Biochemist: The target is the viral A-type inclusion protein from Sinomicrobium, possibly one domain of it: MRYLRLSTLWFTICIALTACNDKPSPETKEYNKLFDEVIAVHDEVMPEMGKLNTLAEALKKQNDTTRNYQGILDSLQLSHKAMMDWMKDFSEKFPYGEFDPKNSEPEELQAKIEILKEEKTEVYEMRDLMQESIAKAEKQLDLR

The starting antibody Fv, numbered sequentially along its heavy (H:) and light (L:) chains, is: VH: EVQLQQSGTVLARPGASVKMSCEASGYTFTRFWMHWVKQRPGQGLEWIGAIKLNNGATSYIQKFKGKAKLTAVTSTTSVYMELSSLTNEDSAVYYCTLSILGLLPDYWGQGTLVTVSA VL: EIVLTQSPVTLSVTPGDSVSLSCRASRDVSGLLHWFQQTSHESPRLLIKYVNILESGIPSRFSGSGSGTDFTLSINSVETEDFGMYFCQQDLELPLTFGGGTKLEIK

Structure prediction before any mutation:
Amino acid sequence: MRYLRLSTLWFTICIALTACNDKPSPETKEYNKLFDEVIAVHDEVMPEMGKLNTLAEALKKQNDTTRNYQGILDSLQLSHKAMMDWMKDFSEKFPYGEFDPKNSEPEELQAKIEILKEEKTEVYEMRDLMQESIAKAEKQLDLR
Amino acid sequence: EVQLQQSGTVLARPGASVKMSCEASGYTFTRFWMHWVKQRPGQGLEWIGAIKLNNGATSYIQKFKGKAKLTAVTSTTSVYMELSSLTNEDSAVYYCTLSILGLLPDYWGQGTLVTVSA
Amino acid sequence: EIVLTQSPVTLSVTPGDSVSLSCRASRDVSGLLHWFQQTSHESPRLLIKYVNILESGIPSRFSGSGSGTDFTLSINSVETEDFGMYFCQQDLELPLTFGGGTKLEIK
Repeated sequence: MRYLRLSTLWFTICIALTACNDKPSPETKEYNKLFDEVIAVHDEVMPEMGKLNTLAEALKKQNDTTRNYQGILDSLQLSHKAMMDWMKDFSEKFPYGEFDPKNSEPEELQAKIEILKEEKTEVYEMRDLMQESIAKAEKQLDLR
Repeated sequence: EVQLQQSGTVLARPGASVKMSCEASGYTFTRFWMHWVKQRPGQGLEWIGAIKLNNGATSYIQKFKGKAKLTAVTSTTSVYMELSSLTNEDSAVYYCTLSILGLLPDYWGQGTLVTVSA
Repeated sequence: EIVLTQSPVTLSVTPGDSVSLSCRASRDVSGLLHWFQQTSHESPRLLIKYVNILESGIPSRFSGSGSGTDFTLSINSVETEDFGMYFCQQDLELPLTFGGGTKLEIK
């Protein structure tokens, strides 16, 4: 269940009780930086999703059966799948509002940081795959 | 747990303005879009616009340009919508909703009822 | 602007029936098609994201399918709490758009 449920009273009480110590730990800072970077990479390439389909349809209209043509079509499909799979995986591992790095067990926070390092690698790979497949498709279509 | 808490019911006269709020309680992360969605009684959902909390970037559907104004306060993870020149057609429930990945509005506030009557 | 057209407008069923709700997009939405439920006096709730991915905590009797411009929400063995409004929504591009909704009501 992806479920934003916040007890405003309890959260407010926790913030008030911990307000005297507003300096995040180095581990909390690292978590937040990784999380922000991963989301930023995703957000930068998300608008390209429509282009994947447009290019795939344009390639199909050329009715070309060469190996290069099929490889480009396959890469566009893989890029779409990579984005969809990444979003599912990430939302399952990091549902918003279920983990608070400031108020977590140190072992759990460190484990989440290691997962985010992996997600960072994966989101950049997905971005690169998407950008490369689009570039190859545009070149094949000689889009001007 | 994080919640979207919206401001309370508004009773307004035609021609007035109203400013309503939406607060995301929880974390200091601010790289998300907050959307506003209108629903008149017995009607569907109409997207008004959105603001990205971390940088204040906005987008509006044409119908609401000049009608709605979105602002954000990152220190409290809050967004405000001001509706101006109210008419009876503005009587509706207004939802704030939050997008983390892309623009999917996957978390919703409880809604703010606005009633405009002479 | 991407227009989403839902059908039927109203679907009257008995609890235990299985149903399918349709959403058609005016353009290919690249799998960025989602389903929301709104029961009486509640905020919309995300049911299914990205065509067929069930949101956490949503009963498995809900499922989604489709591609391109044609999408279906299926409910296997409708329960009394399922009655209400269902909306499809796309986030491929701004403005975000919703379908007009399908009302699922008791026969």

Structural biologist: Every structure and every verdict on binding here comes from computation, with nothing measured.

Biochemist: What does L:S30F, in CDR-L1, do?

Structural biologist: It ranks far worse. The serine's backbone hydrogen-bonds to target H80, whereas with phenylalanine the antibody cannot be placed reliably at all. A rigid aromatic ring may be too bulky here. The starting design remains the baseline.

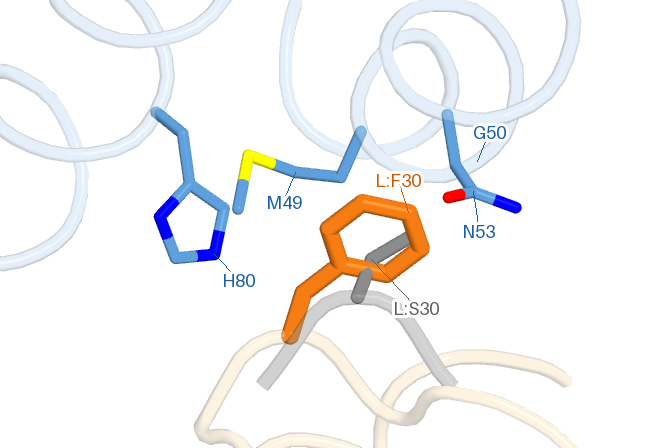
L:S30F near target M49, G50, N53 and H80, with the old side chain gray, the new one orange and target residues blue. Throughout, dashed lines are the polar contacts of just the one model drawn; the description keeps to bonds found in a majority of the models.

Biochemist: And L:I53P, in CDR-L2?

Structural biologist: The ranking hardly moves, so isoleucine stays. Both residues lie against target K88, which suggests that either small nonpolar surface can serve there.

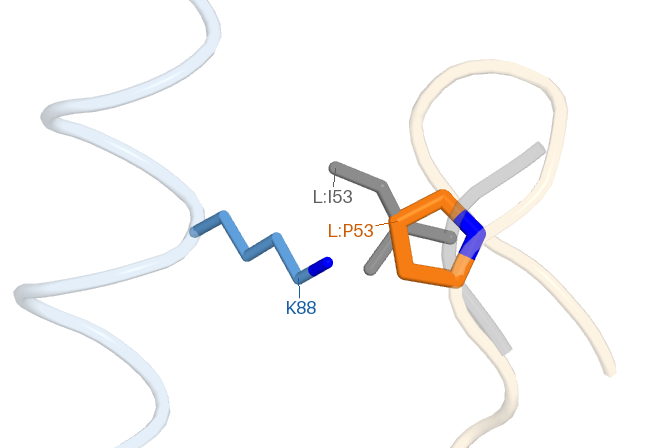
L:I53P beside target K88.

Biochemist: How does L:S30L fare?

Structural biologist: It ranks better and becomes the baseline. Leucine keeps the backbone hydrogen bond to target H80 and adds packing against M49, N53 and H80. Nearby, L:L32 trades target M49 for M84, while H:Y27 loses P101. Leucine probably fills space that serine leaves empty, with a more adaptable shape than phenylalanine.

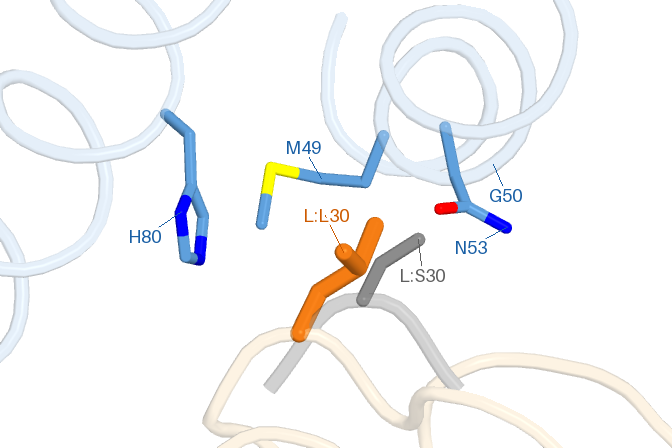
L:S30L with target M49, G50, N53 and H80.

Biochemist: What about H:T30S, in CDR-H1?

Structural biologist: It comes out about level and is not kept. Neither residue touches the target consistently, so the lost methyl group seems to matter little. A salt bridge between H:K52 and target D43 disappears without an evident cost.

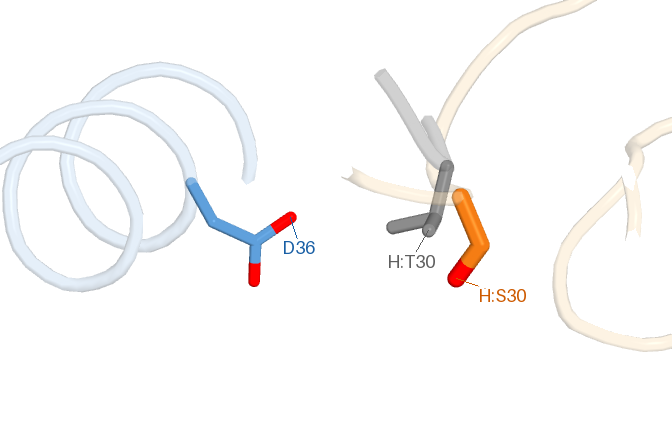
H:T30S near target D36.

Biochemist: What happens with L:L32F, in CDR-L1?

Structural biologist: That variant ranks worse, so leucine stays. Leucine rests against target M46, M84 and M87, and phenylalanine keeps those and adds M49. Reaching another residue need not mean a better fit: the ring may crowd this cluster of methionines.

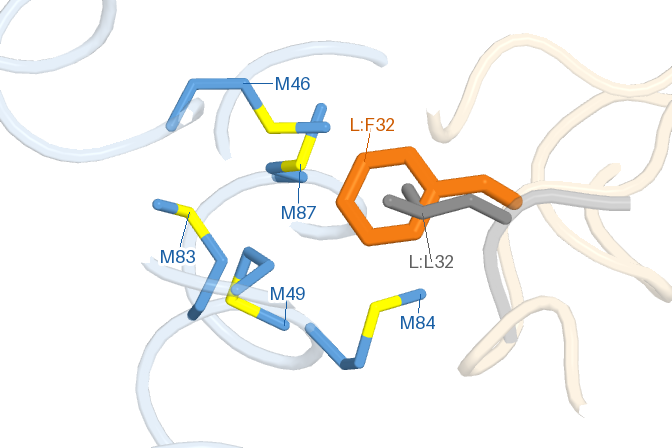
L:L32F among target M46, M49, M83, M84 and M87.

Biochemist: And its neighbor, with L:G31I?

Structural biologist: Far worse, and glycine is retained. It only grazes target H80 and M84, yet isoleucine leaves the complex without a dependable model. There may be no room for a branched side chain, or the loop may need a backbone shape that glycine adopts easily.

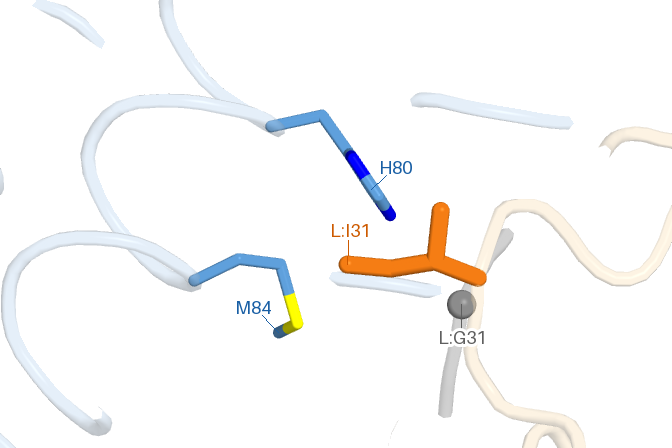
L:G31I beside target H80 and M84.

Biochemist: Where does H:L101I, in CDR-H3, land?

Structural biologist: It ranks better and is carried forward. Leucine contacts target H42, W86, M87 and Y96; isoleucine keeps W86 and M87 and exchanges the others for F90. Elsewhere, H:V2 gains target G97, H:L98 gains Y96 and H:I100 gains I39, though L:L30 loses M49. Moving the branch closer to the backbone may reseat the loop against this largely hydrophobic surface.

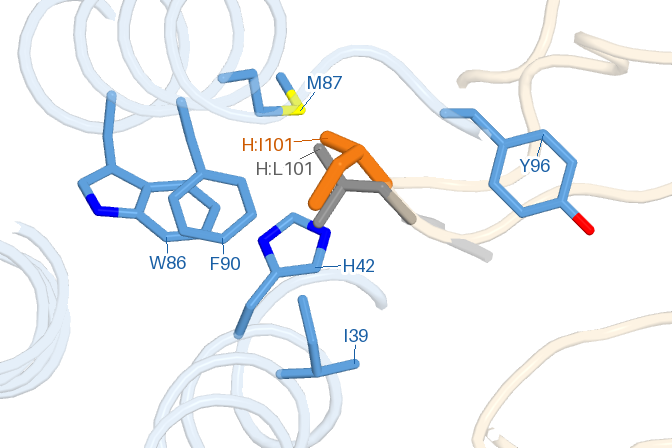
H:L101I with target I39, H42, W86, M87, F90 and Y96.

Biochemist: What comes of H:R31N, in CDR-H1?

Structural biologist: The ranking falls steeply, and arginine stays. It forms a salt bridge with target D36 and lies against I39. Asparagine still touches D36 and hydrogen-bonds to its backbone, but has neither the charge nor the reach, which is the likely cost. Contacts shift elsewhere too, including the loss of a hydrogen bond from the H:G102 backbone to target H42.

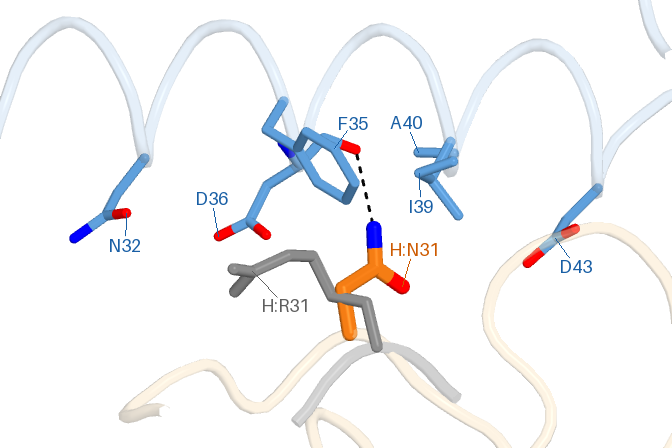
H:R31N with target N32, F35, D36, I39, A40 and D43.

Biochemist: How about L:L32Y?

Structural biologist: It ranks far worse and is dropped. In this baseline the leucine contacts target M46 and M84, while tyrosine yields no trustworthy binding arrangement. As with phenylalanine, the ring may be too large, and tyrosine also brings a hydroxyl into nonpolar surroundings.

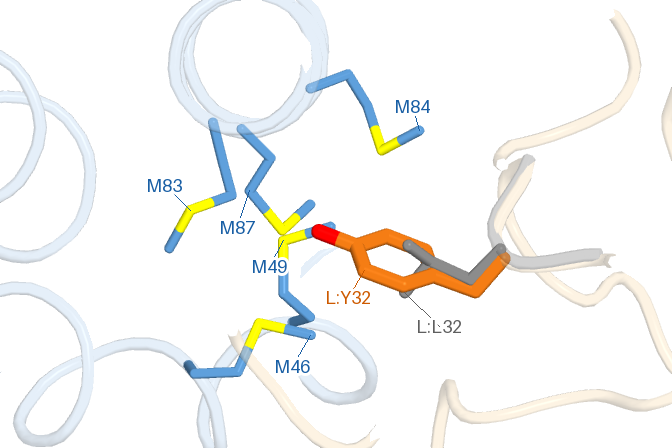
L:L32Y laid onto the earlier design's pose, with target M46, M49, M83, M84 and M87.

Biochemist: What does H:L104G, in CDR-H3, do?

Structural biologist: This one ranks better, giving a new baseline. Neither residue has a lasting contact with the target, so the effect appears indirect. H:I101 leaves target W86, M87 and F90 for M46, H:L103 takes up M87, and H:F32 gains Y96. Glycine may free the loop to lay its hydrophobic side chains down differently.

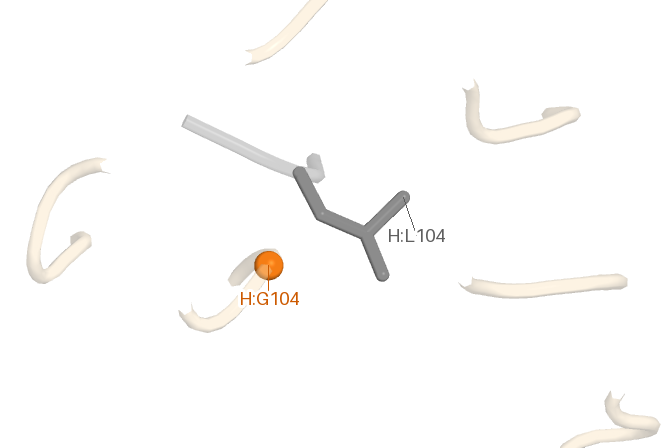
H:L104G, with no target residue close enough to be drawn.

Biochemist: And going back to leucine with H:I101L?

Structural biologist: That ranks far worse, so isoleucine holds its place. Leucine gives up target M46 for W86, M87 and F90. H:F29 also loses target D36 and I39, although H:F32 gains F35. Isoleucine wins both with and without the glycine at H:104, which suggests that its branching suits the loop, whichever target residues it meets.

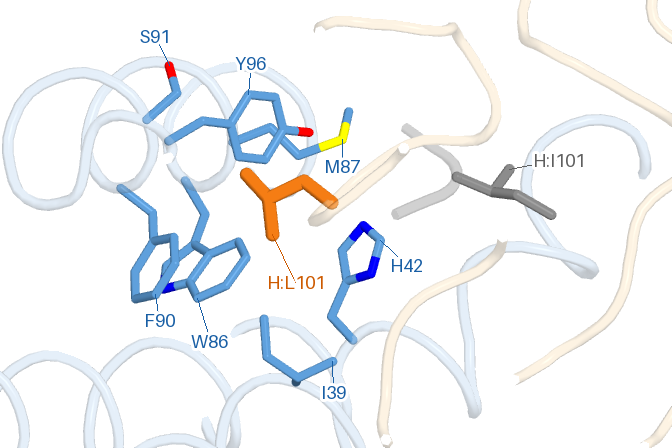
H:I101L, with the old binder laid onto the new pose, near target I39, H42, W86, M87, F90, S91 and Y96.

Biochemist: How does H:T28V, in CDR-H1, compare?

Structural biologist: It is essentially a tie, and threonine stays. These similarly shaped residues both lack a regular target contact. The adjacent H:Y27 picks up a hydrogen bond to target N32, with no clear benefit.

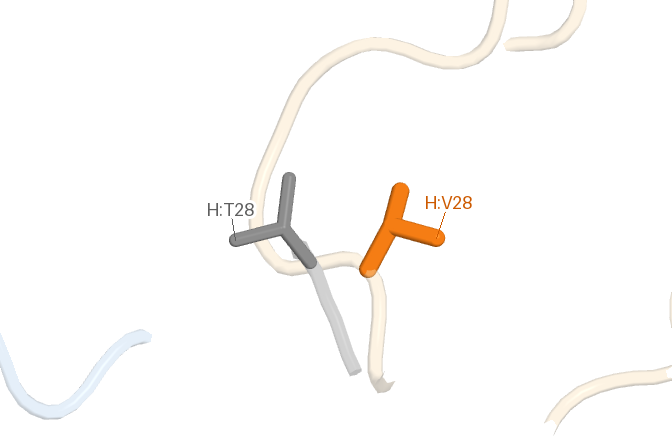
H:T28V, with no target residue near enough to show.

Biochemist: What about H:S99G, in CDR-H3?

Structural biologist: It ranks about the same and is not adopted. Serine has no stable contact, and glycine just brushes target Y96. The H:L103 backbone gains a hydrogen bond to Y96, but H:I101 loses M46 and H:F29 loses D36 and I39. These changes may offset one another.

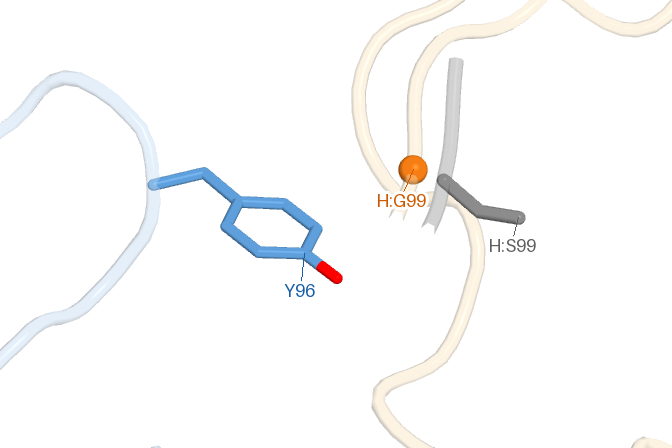
H:S99G near target Y96.

Biochemist: How does L:L32F do on the current baseline?

Structural biologist: Far worse, so leucine remains. It now sits against target M84 and M87, and with phenylalanine no convincing complex emerges. The penalty is larger than before, perhaps because the altered CDR-H3 leaves less room around those methionines.

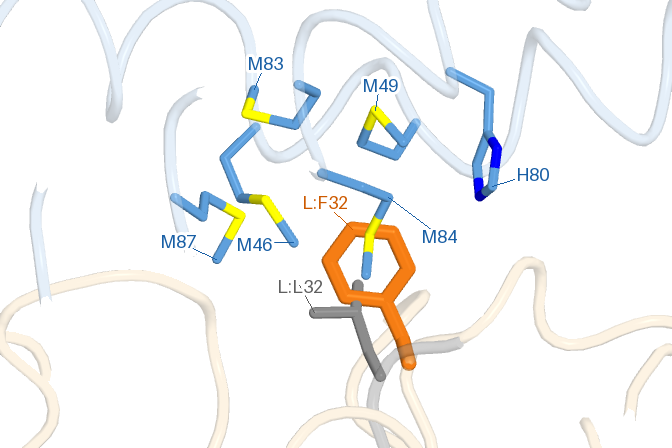
L:L32F with target M46, M49, H80, M83, M84 and M87.

Biochemist: And L:Y50Q, in CDR-L2?

Structural biologist: It ranks worse, and tyrosine is kept. The ring spans target M84, M87 and K88, while glutamine retains only M84. L:L32 gains target M46, but H:F29 loses D36 and I39, and H:R31 loses A40. A narrow polar side chain probably cannot replace a broad aromatic face along this helix.

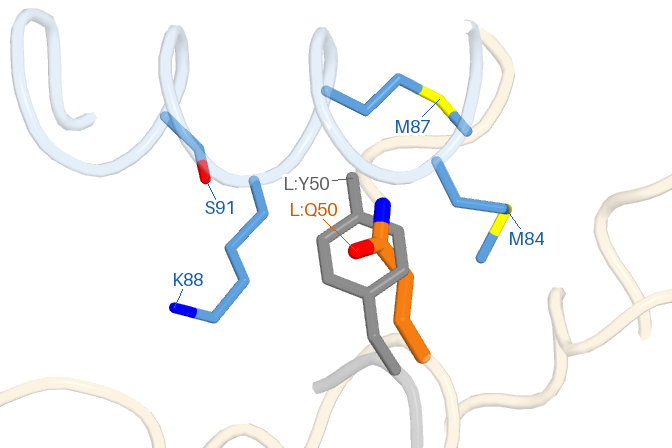
L:Y50Q with target M84, M87, K88 and S91.

Biochemist: Which design is best overall?

Structural biologist: The one carrying L:S30L, H:L101I and H:L104G. It ranks far better than the start, and its interface is predicted with confidence. Its sequence is: VH: EVQLQQSGTVLARPGASVKMSCEASGYTFTRFWMHWVKQRPGQGLEWIGAIKLNNGATSYIQKFKGKAKLTAVTSTTSVYMELSSLTNEDSAVYYCTLSIIGLGPDYWGQGTLVTVSA VL: EIVLTQSPVTLSVTPGDSVSLSCRASRDVLGLLHWFQQTSHESPRLLIKYVNILESGIPSRFSGSGSGTDFTLSINSVETEDFGMYFCQQDLELPLTFGGGTKLEIK

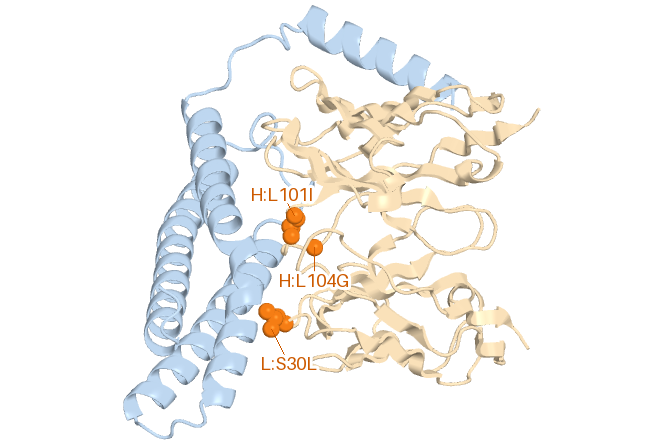
The whole final complex, with the target pale blue, the binder pale orange and side chains that differ from the start as orange spheres.

Biochemist: So what does this target want from a binder?

Structural biologist: The predictions favor well-fitted hydrophobic side chains over its methionine-rich helices. That means leucine at L:30 against target M49, N53 and H80, leucine at L:32 against M84 and M87, and tyrosine at L:50 across M84, M87 and K88. In CDR-H3 they favor isoleucine at H:101 and glycine at H:104, a combination that puts H:I101 on target M46 and H:L103 on M87 and F90. They also favor a long, positively charged arginine at H:31, paired with target D36.

The modelled interface further includes H:F29 on target F35, D36 and I39, H:F32 and H:Y107 on Y96, H:K52 paired with D43, and L:K49 hydrogen-bonded to S91, though no variant tests those positions. The substitutions tried at H:28, H:30, H:99 and L:53 make little difference.

The predictions argue against aromatic rings at L:30 or L:32, a bulky replacement for L:G31, a short neutral residue at H:31, glutamine at L:50 and a return to leucine at H:101. Side-chain shape and loop fit appear to matter more than how many target residues a side chain touches.